# Nanobody design against an addiction module protein

The target is an addiction module protein from Gammaproteobacteria.

Target sequence: MKTLENYPIVELKLIYHLLSAQVPLHPELIESELLRDIQSCLLHQAMIEGIEVSTHEAWTEWLIRK

Starting nanobody, numbered sequentially along the chain: QVQLQESGGGLVQAGDSLRLSCAASGRTFSIFSVGWFRQAPGKEREFVAGIVLRWGMTHYADFVKGRFTISRDNVKNTVYLQMNSLKPEDTAVYYCAAAPLMGRLSDEERYDYWGQGTQVTVSS

In silico complex, binder last:
């Protein structure tokens, strides 16, 4: 079984960005343990990069950055 | 980091209303979910209400029965708990807490940031 750290950050960003945008249509995604774990991994990476992530704009801009 | 400060607690009579505020320090926390929890003397801390800040989705504990309402003010970076028809059983220290956006709102162990608490006392 792979851990999330074994996947490229770019891939995790894309998956999170696309699926989180679907939450209004699929509210059950809020409870996804997988998405929560991906979110935690990405927040940790953003902190390492020194990115301010306390606003939705900053977070979204970082998620779509290549 | 997110720092949280509750306010609005106090001593009231049964049937009264109170509004609690949870202010985040300096920065918006719109990528978070916020929950209110309470702890009465001799009891375990329990979930009261939560809100997913990005989309405004809310969840309430069963004992609320429509008496409490959670809301947000994104301009003031503040979450509110409006408590109506208060009962002596609502007497507790109320805490606000913040967690990453994804996760079950009632799941206490997922909340990473906690306020210091505000006392609510309801006399008969």
């Amino acid at each position: 079984m792979k851990t999330l750290e074994n996947y490229p950050i770019v891939e995790l960003k894309l998956i999170y960005h696309l699926l989180s945008a679907q939450v209004p249509l699929h509210p059950e995604l809020i409870e996804s343990e997988l998405l929560r774990d991906i979110q935690s991994c990405l927040l940790h990476q953003a902190m390492i990069e020194g990115i301010e992530v306390s606003t939705h704009e900053a977070w979204t801009e970082w998620l779509i950055r290549k | 980091q997110v720092q949280l400060q509750e306010s609005g607690g106090g001593l009231v009579q049964a049937g009264d209303s109170l509004r609690l505020s949870c202010a985040a320090s300096g920065r918006t926390f719109s990528i978070f979910s916020v929950g209110w929890f309470r702890q009465a003397p001799g009891k375990e801390r329990e979930f009261v209400a939560g809100i997913v800040l990005r989309w405004g989705m809310t969840h309430y504990a069963d004992f609320v029965k429509g008496r409490f309402t959670i809301s947000r003010d994104n301009v003031k970076n503040t979450v509110y708990l409006q408590m109506n028809s208060l009962k002596p059983e609502d007497t507790a220290v109320y805490y606000c807490a913040a967690a990453p956006l994804m996760g079950r709102l009632s799941d206490e162990e997922r909340y990473d940031y906690w306020g210091q608490g505000t006392q609510v006392t309801v006399s008969s």

All structures and effects on binding described here were computed, not measured.

## 1. V52I

V52I ranked level with the starting design, which remained the incumbent. In the binder's CDR2, valine had packed against target I30, and isoleucine did the same. Binder D107 gained a salt bridge to target R36, while binder W55 lost contact with target I30. The extra methyl group brought no net benefit.

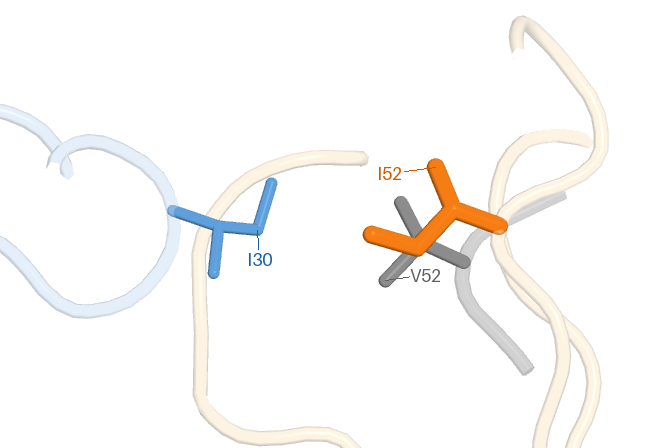
V52I beside target I30, with the old side chain in gray, the new one in orange and target residues in blue. Throughout, dashed lines are the polar contacts of just the one model drawn; a bond that most other predictions lack is treated as absent in the text.

## 2. L101F/G103E

The L101F/G103E variant ranked far lower and could not be placed reliably on the target. Both CDR3 residues had bonded through their main chains, L101 to target Q39 and G103 to the backbone of target I30. A larger ring, or a charged side chain replacing glycine, may have crowded this close approach, but the edits were not separated.

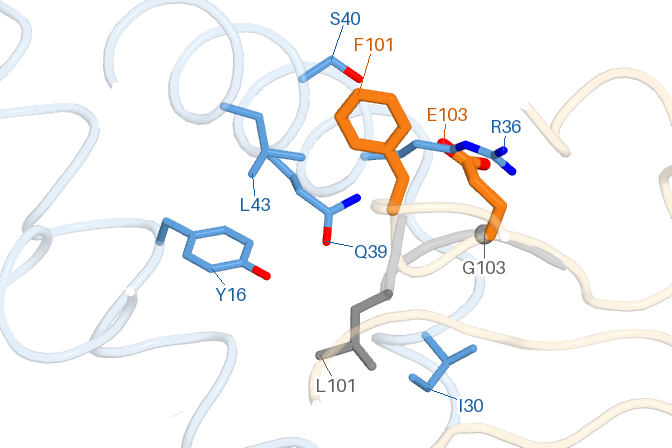
L101F/G103E laid onto the earlier pose, with target Y16, I30, R36, Q39, S40 and L43.

## 3. V52K

V52K left the ranking essentially unchanged and was not kept. Lysine still lay against target I30, presumably through the hydrocarbon part of its side chain, and binder R54 switched its hydrogen bond from target H56 to target S20. Since valine, isoleucine and lysine all served, binder position 52 appeared undemanding.

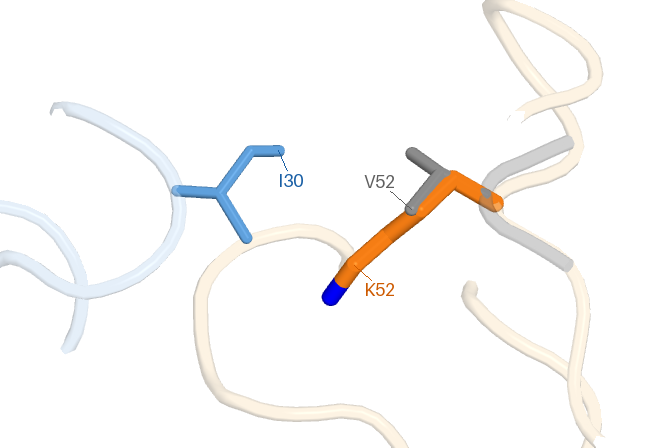
V52K with target I30.

## 4. F29L/R104H

F29L/R104H ranked lower, and its placement on the target was uncertain. F29, in CDR1, had made no lasting contact, whereas R104, in CDR3, had formed a salt bridge with target E31. Histidine is shorter and mostly uncharged, so losing that bridge was the likelier cause, although this pair alone could not establish it.

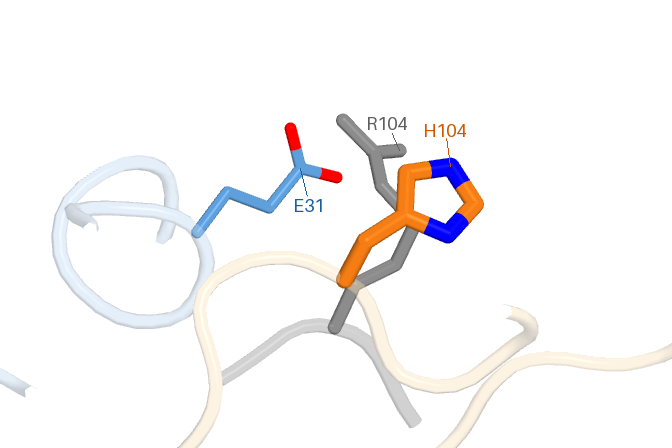
R104H with target E31.

## 5. R54G/R110A

With R54G/R110A the ranking held about steady, and the incumbent stayed. Glycine gave up the hydrogen bond and packing that CDR2 residue R54 had made with target H56. CDR3 position 110 had no regular partner before or after.

The pose shifted: binder F32 reached target I30 and binder L101 settled against target R36 and Q39. Meanwhile binder W55 left target I30, and binder P100 left target Q39 and L43. The gains may have offset the losses.

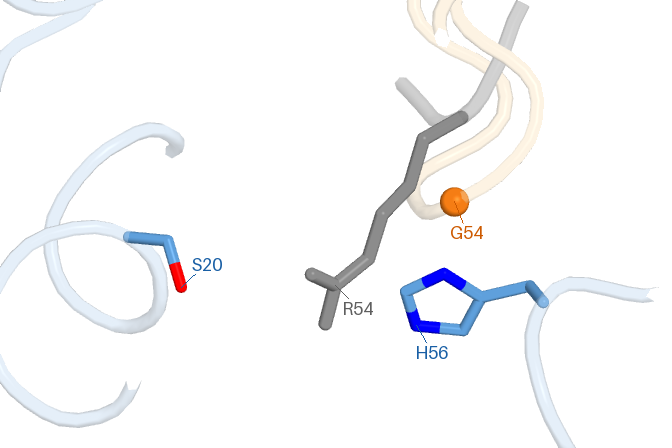
R54G with target S20 and H56.

## 6. R104F/R110K

R104F/R110K ranked far below the incumbent and yielded no trustworthy pose. Binder R110 had lacked a steady contact, and lysine preserved its charge. Suspicion therefore fell on binder position 104, where phenylalanine could not replace the salt bridge to target E31.

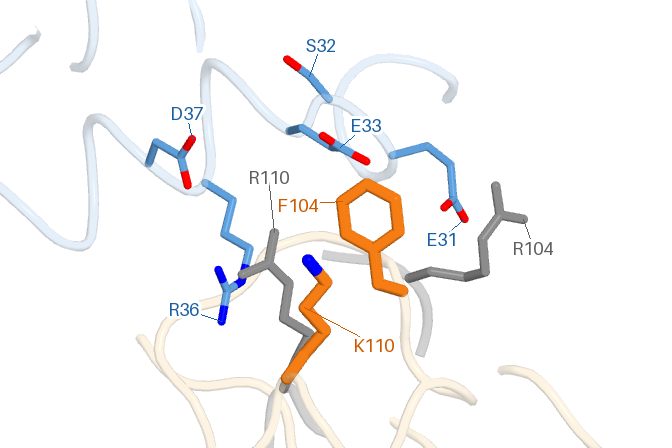
R104F/R110K with target E31, S32, E33, R36 and D37.

## 7. F29L

On its own, F29L ranked about the same as the incumbent and was set aside. Neither phenylalanine nor leucine engaged the target consistently, though neighboring binder T28 picked up contact with target S54. This neutral result pointed to R104H as the damaging edit in variant 4, and so to the value of the charge pair with target E31.

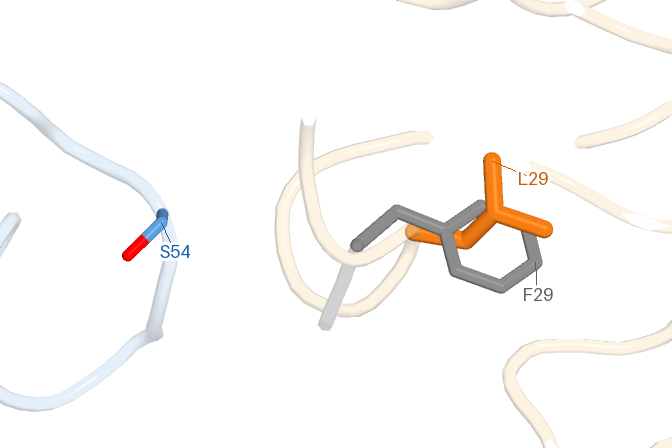
F29L with target S54.

## 8. G103M/R110N

G103M/R110N ranked lower, with no dependable binding pose. Binder G103 had made a backbone hydrogen bond with target I30, while binder R110 had no stable partner. Both variants that replaced the glycine had now lost ground. This suggested a need for its small size or backbone flexibility, though each carried a second edit.

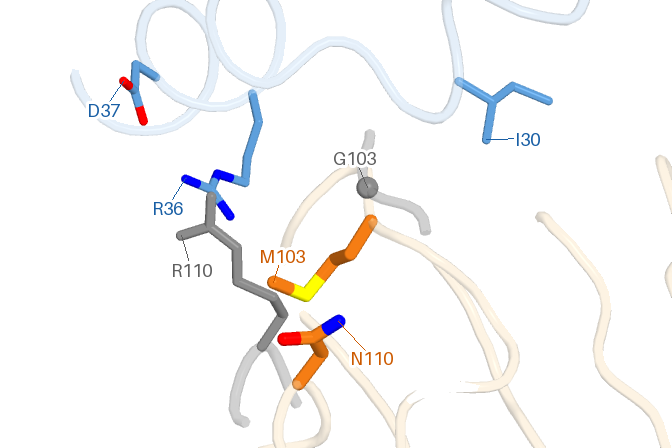
G103M/R110N with target I30, R36 and D37.

## 9. W55F

W55F ranked neither appreciably higher nor lower, so tryptophan stayed in CDR2. The smaller ring still covered target V23 and P24 but no longer reached target I30, which binder L101 now touched. Binder R54 again traded its hydrogen bond to target H56 for one to target S20. Either aromatic residue seemed adequate for this nonpolar patch.

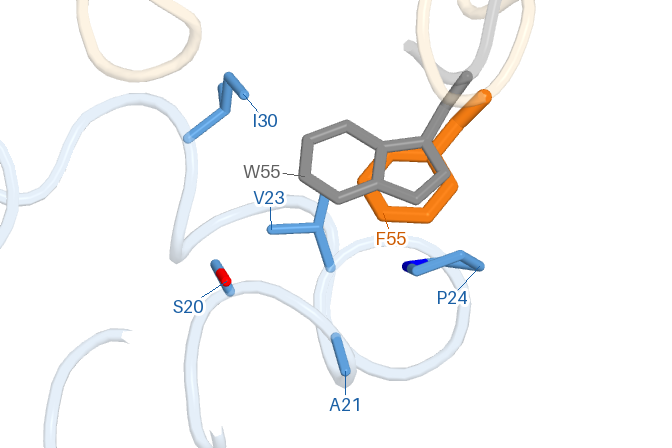
W55F with target S20, A21, V23, P24 and I30.

## 10. R54K/P100L

R54K/P100L ranked higher and became the incumbent. Binder K54 kept the packing against target H56 without arginine's hydrogen bond. In CDR3, L100 only grazed target Q39 and L43, where proline had packed, so the edited side chains did not explain the gain directly.

Elsewhere, binder F29 met target S54, binder F32 met target I30, and binder L101 met target R36. Binder V52 and W55 lost target I30, and binder L101 lost its backbone bond to target Q39. Removing proline's constraint may have let the loop settle differently, but neither edit was tested alone.

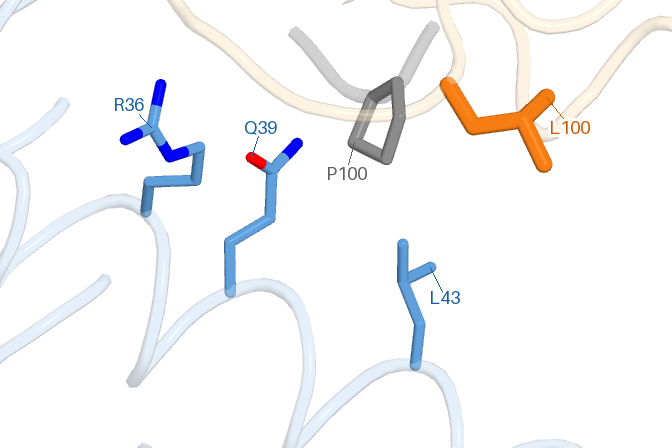
P100L with target R36, Q39 and L43.

## 11. F32Y

F32Y ranked far lower than the new incumbent, and the complex could no longer be modelled with confidence. In CDR1, F32 had rested on the hydrophobic side chain of target I30. Tyrosine adds only a hydroxyl, which suggested that the site lacked either room or a hydrogen-bonding partner for it.

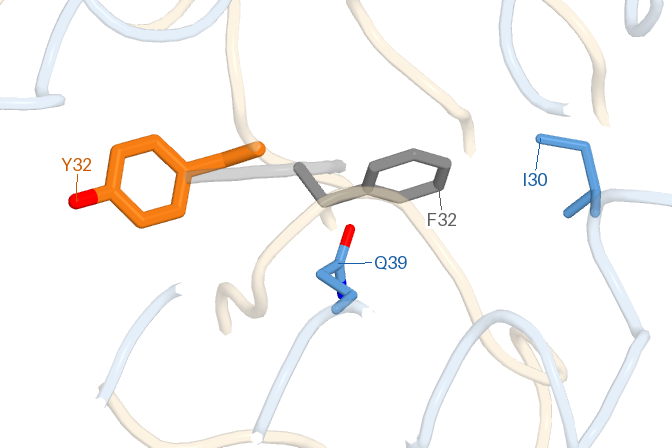
F32Y with target I30 and Q39.

## 12. M57R/L100Y

The ranking went lower with M57R/L100Y. CDR2 residue M57 had packed on target V23 and P24, whereas arginine lay against target P27 and I30. Binder Y100 merely brushed target Q39, without leucine's light touch on target L43, and binder M102 lost target I30. A charge on that nonpolar surface may have been costly, but the tyrosine could equally have contributed.

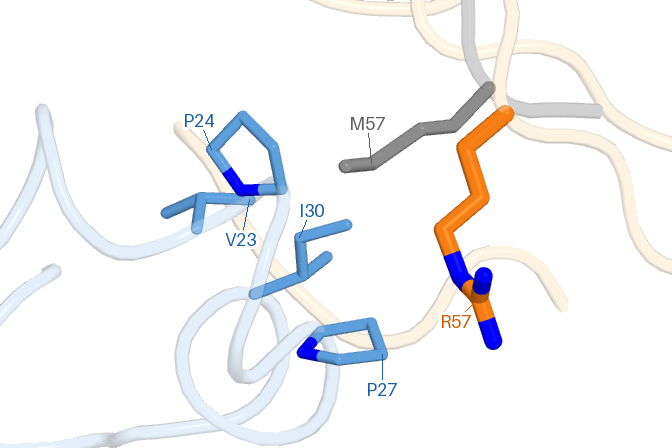
M57R with target V23, P24, P27 and I30.

## 13. L101N

L101N ranked far lower and left the binder without a convincing pose. Leucine had lain across target R36, Q39 and S40. Although these helix residues are polar, their carbon atoms offer a surface for packing. Asparagine is close to leucine in size, so the result suggested that nonpolar character mattered here.

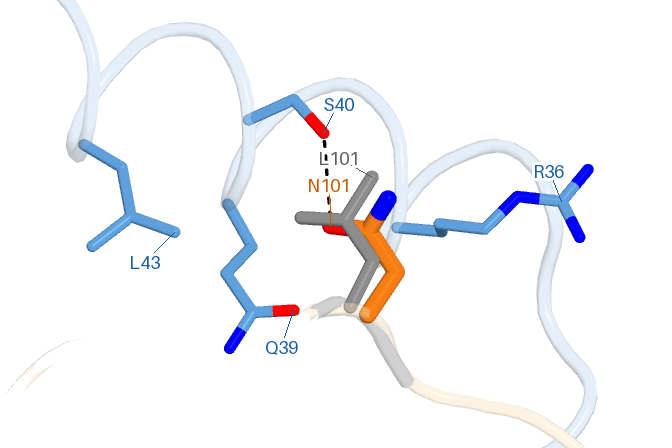
L101N with target R36, Q39, S40 and L43.

## 14. W55Y/L101N

W55Y/L101N also ranked far lower, again with no reliable placement. In the incumbent, binder W55 had contacted target S20, V23 and P24, and binder L101 had covered target R36, Q39 and S40. L101N alone had been enough for such a drop, so this variant said little about tyrosine beyond its failure to compensate.

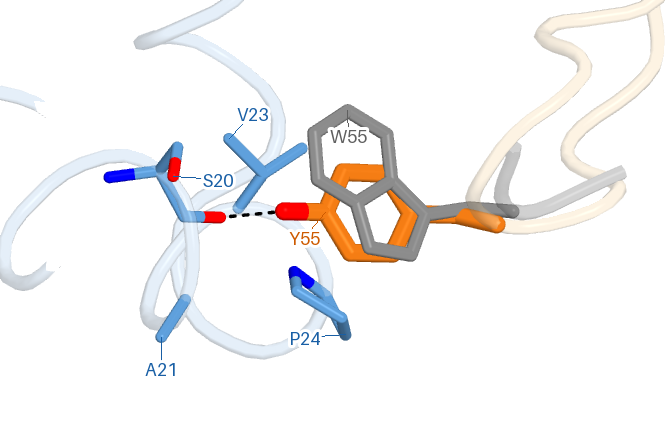
W55Y with target S20, A21, V23 and P24.

## 15. F32N

F32N fell far lower in the ranking. Asparagine lost the ring's packing on target I30 and made only glancing contact with target Q39. Binder M57 moved onto target I30, while binder M102 lost target Y16. Together with F32Y, this implied that binder position 32 favored a bulky, wholly nonpolar side chain.

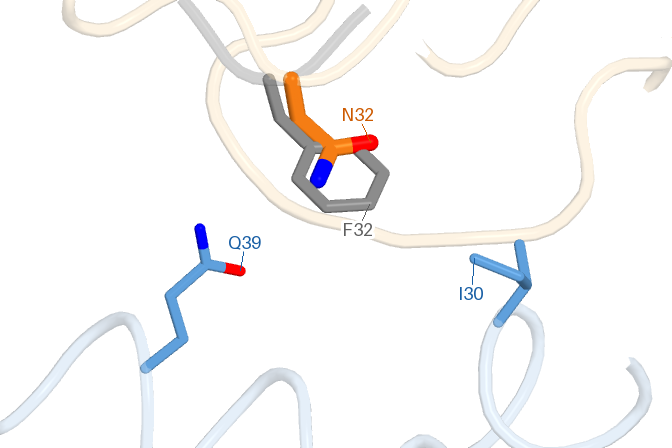
F32N with target I30 and Q39.

## 16. L53Y/L101V

L53Y/L101V ranked below the incumbent. CDR2 position 53 had no persistent target contact as leucine or tyrosine, and binder V101 touched target R36, Q39 and S40 just as leucine had. The contacts did not explain the decline. The shorter valine may have packed less fully, but an effect of tyrosine could not be excluded.

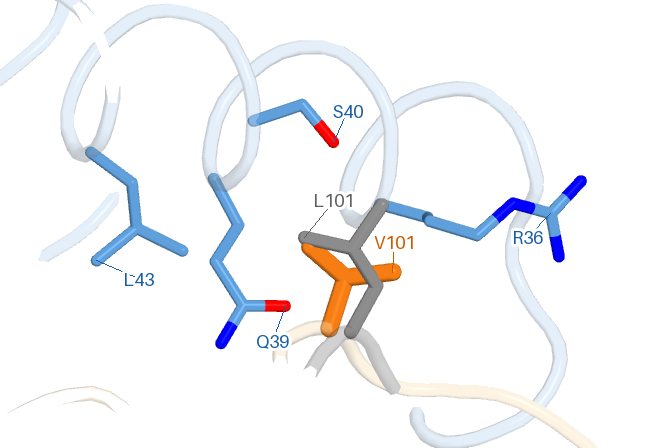
L101V with target R36, Q39, S40 and L43.

## 17. F29Y/L53M

F29Y/L53M ranked higher, and both edits were carried into the incumbent. Binder F29 had packed on target loop residues V53 and S54. Tyrosine kept target V53 and reached target L43 and M47 on the adjacent helix. Binder M53 lightly touched target H56, where leucine had had no steady partner.

Binder S30 also gained a backbone hydrogen bond with target V53 and packing on target T55. An aromatic ring seated against hydrophobic residues, beside paired backbones, offered a plausible explanation, though the methionine's share was unknown.

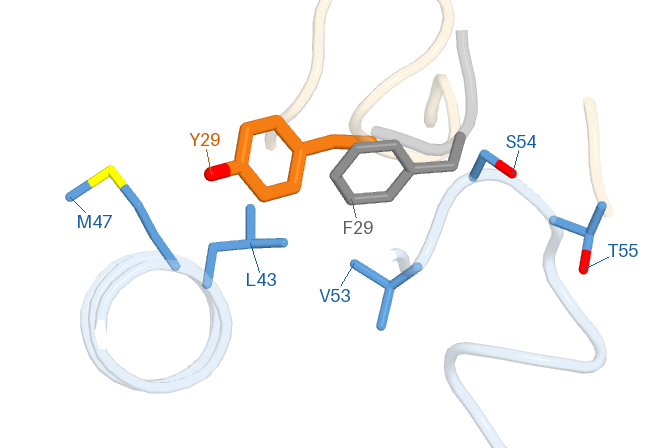
F29Y with target L43, M47, V53, S54 and T55.

## 18. S30R

S30R ranked lower, although it made new contacts. Arginine in CDR1 retained the backbone bond with target V53 and the packing on target H56. It added a hydrogen bond to that histidine and contact with target W59, but lost target T55. The contacts alone did not account for the result; confining a long, charged side chain may have cost more than it returned.

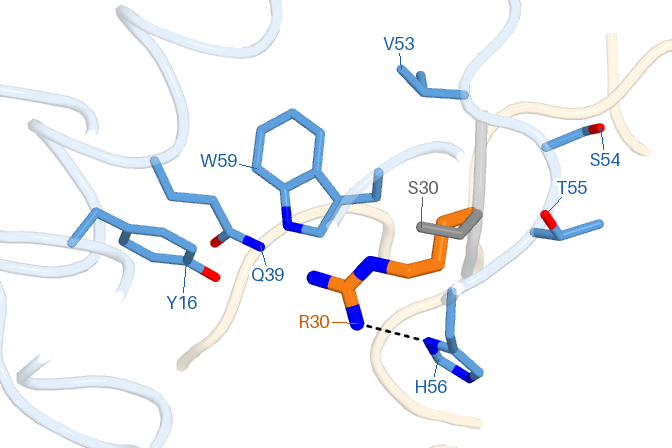
S30R with target Y16, Q39, V53, S54, T55, H56 and W59.

## 19. R27V

R27V ranked higher and replaced the incumbent. This CDR1 arginine had formed a salt bridge with target E52 in the starting design, but by now it only skimmed target S54 and T55. Valine just brushed target S54, so no new contact explained the gain. A compact residue may have helped the loop sit against the target.

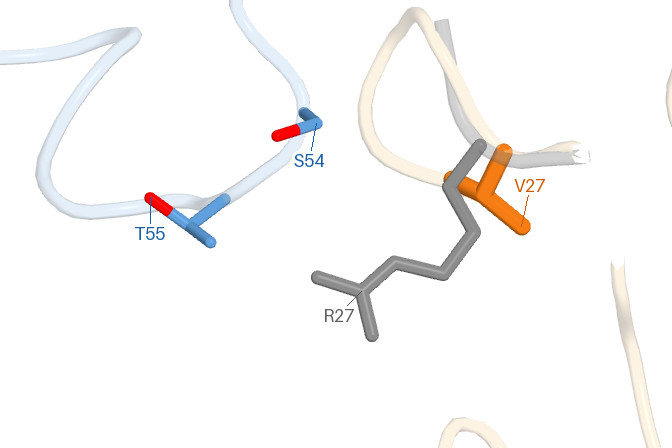
R27V with target S54 and T55.

## The resulting design

The best design overall carried R27V/F29Y/L53M/R54K/P100L. It ranked far higher than the start, and its interface was predicted with confidence.

Final sequence: QVQLQESGGGLVQAGDSLRLSCAASGVTYSIFSVGWFRQAPGKEREFVAGIVMKWGMTHYADFVKGRFTISRDNVKNTVYLQMNSLKPEDTAVYYCAAALLMGRLSDEERYDYWGQGTQVTVSS

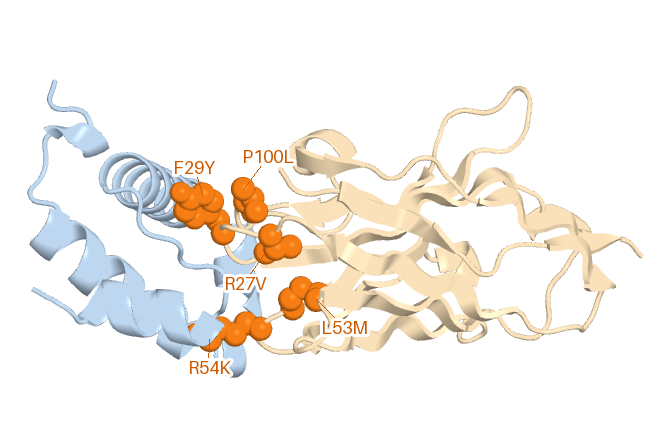
The whole final complex, with the target pale blue, the binder pale orange and side chains that differ from the start as orange spheres.

## What this target wants from a binder

The predictions favored nonpolar cover around target I30 and the nearby helix. Binder F32 packed on target I30 and binder L101 on target R36, Q39 and S40, and polar replacements at either position ranked far lower. Binder M102, never varied, lay against target Y16, I30, L35 and R36. The backbones of binder L100 and M102 bonded to target Q39.

In CDR3, the models also favored glycine at 103 for backbone pairing with target I30, and arginine at 104 for the salt bridge to target E31, though both inferences came from paired edits. In CDR1, they favored tyrosine at 29 against target L43, M47 and V53, serine over arginine at 30, and valine over arginine at 27. The backbones of binder T28 and S30 paired with the target loop at V53 and S54.

CDR2 appeared more forgiving. Position 52 accepted varied side chains, and K54 packed on target H56 without a hydrogen bond. The target's V23 and P24 suited an aromatic residue at binder position 55 and probably methionine at 57. Binder R110 ended close to the like charge of target R36, a possible liability not tested in this design.

Above all, the predictions argued against polar groups at binder positions 32 and 101, a side chain at 103, loss of the charge at 104, and bulky charged residues at 27 or 30.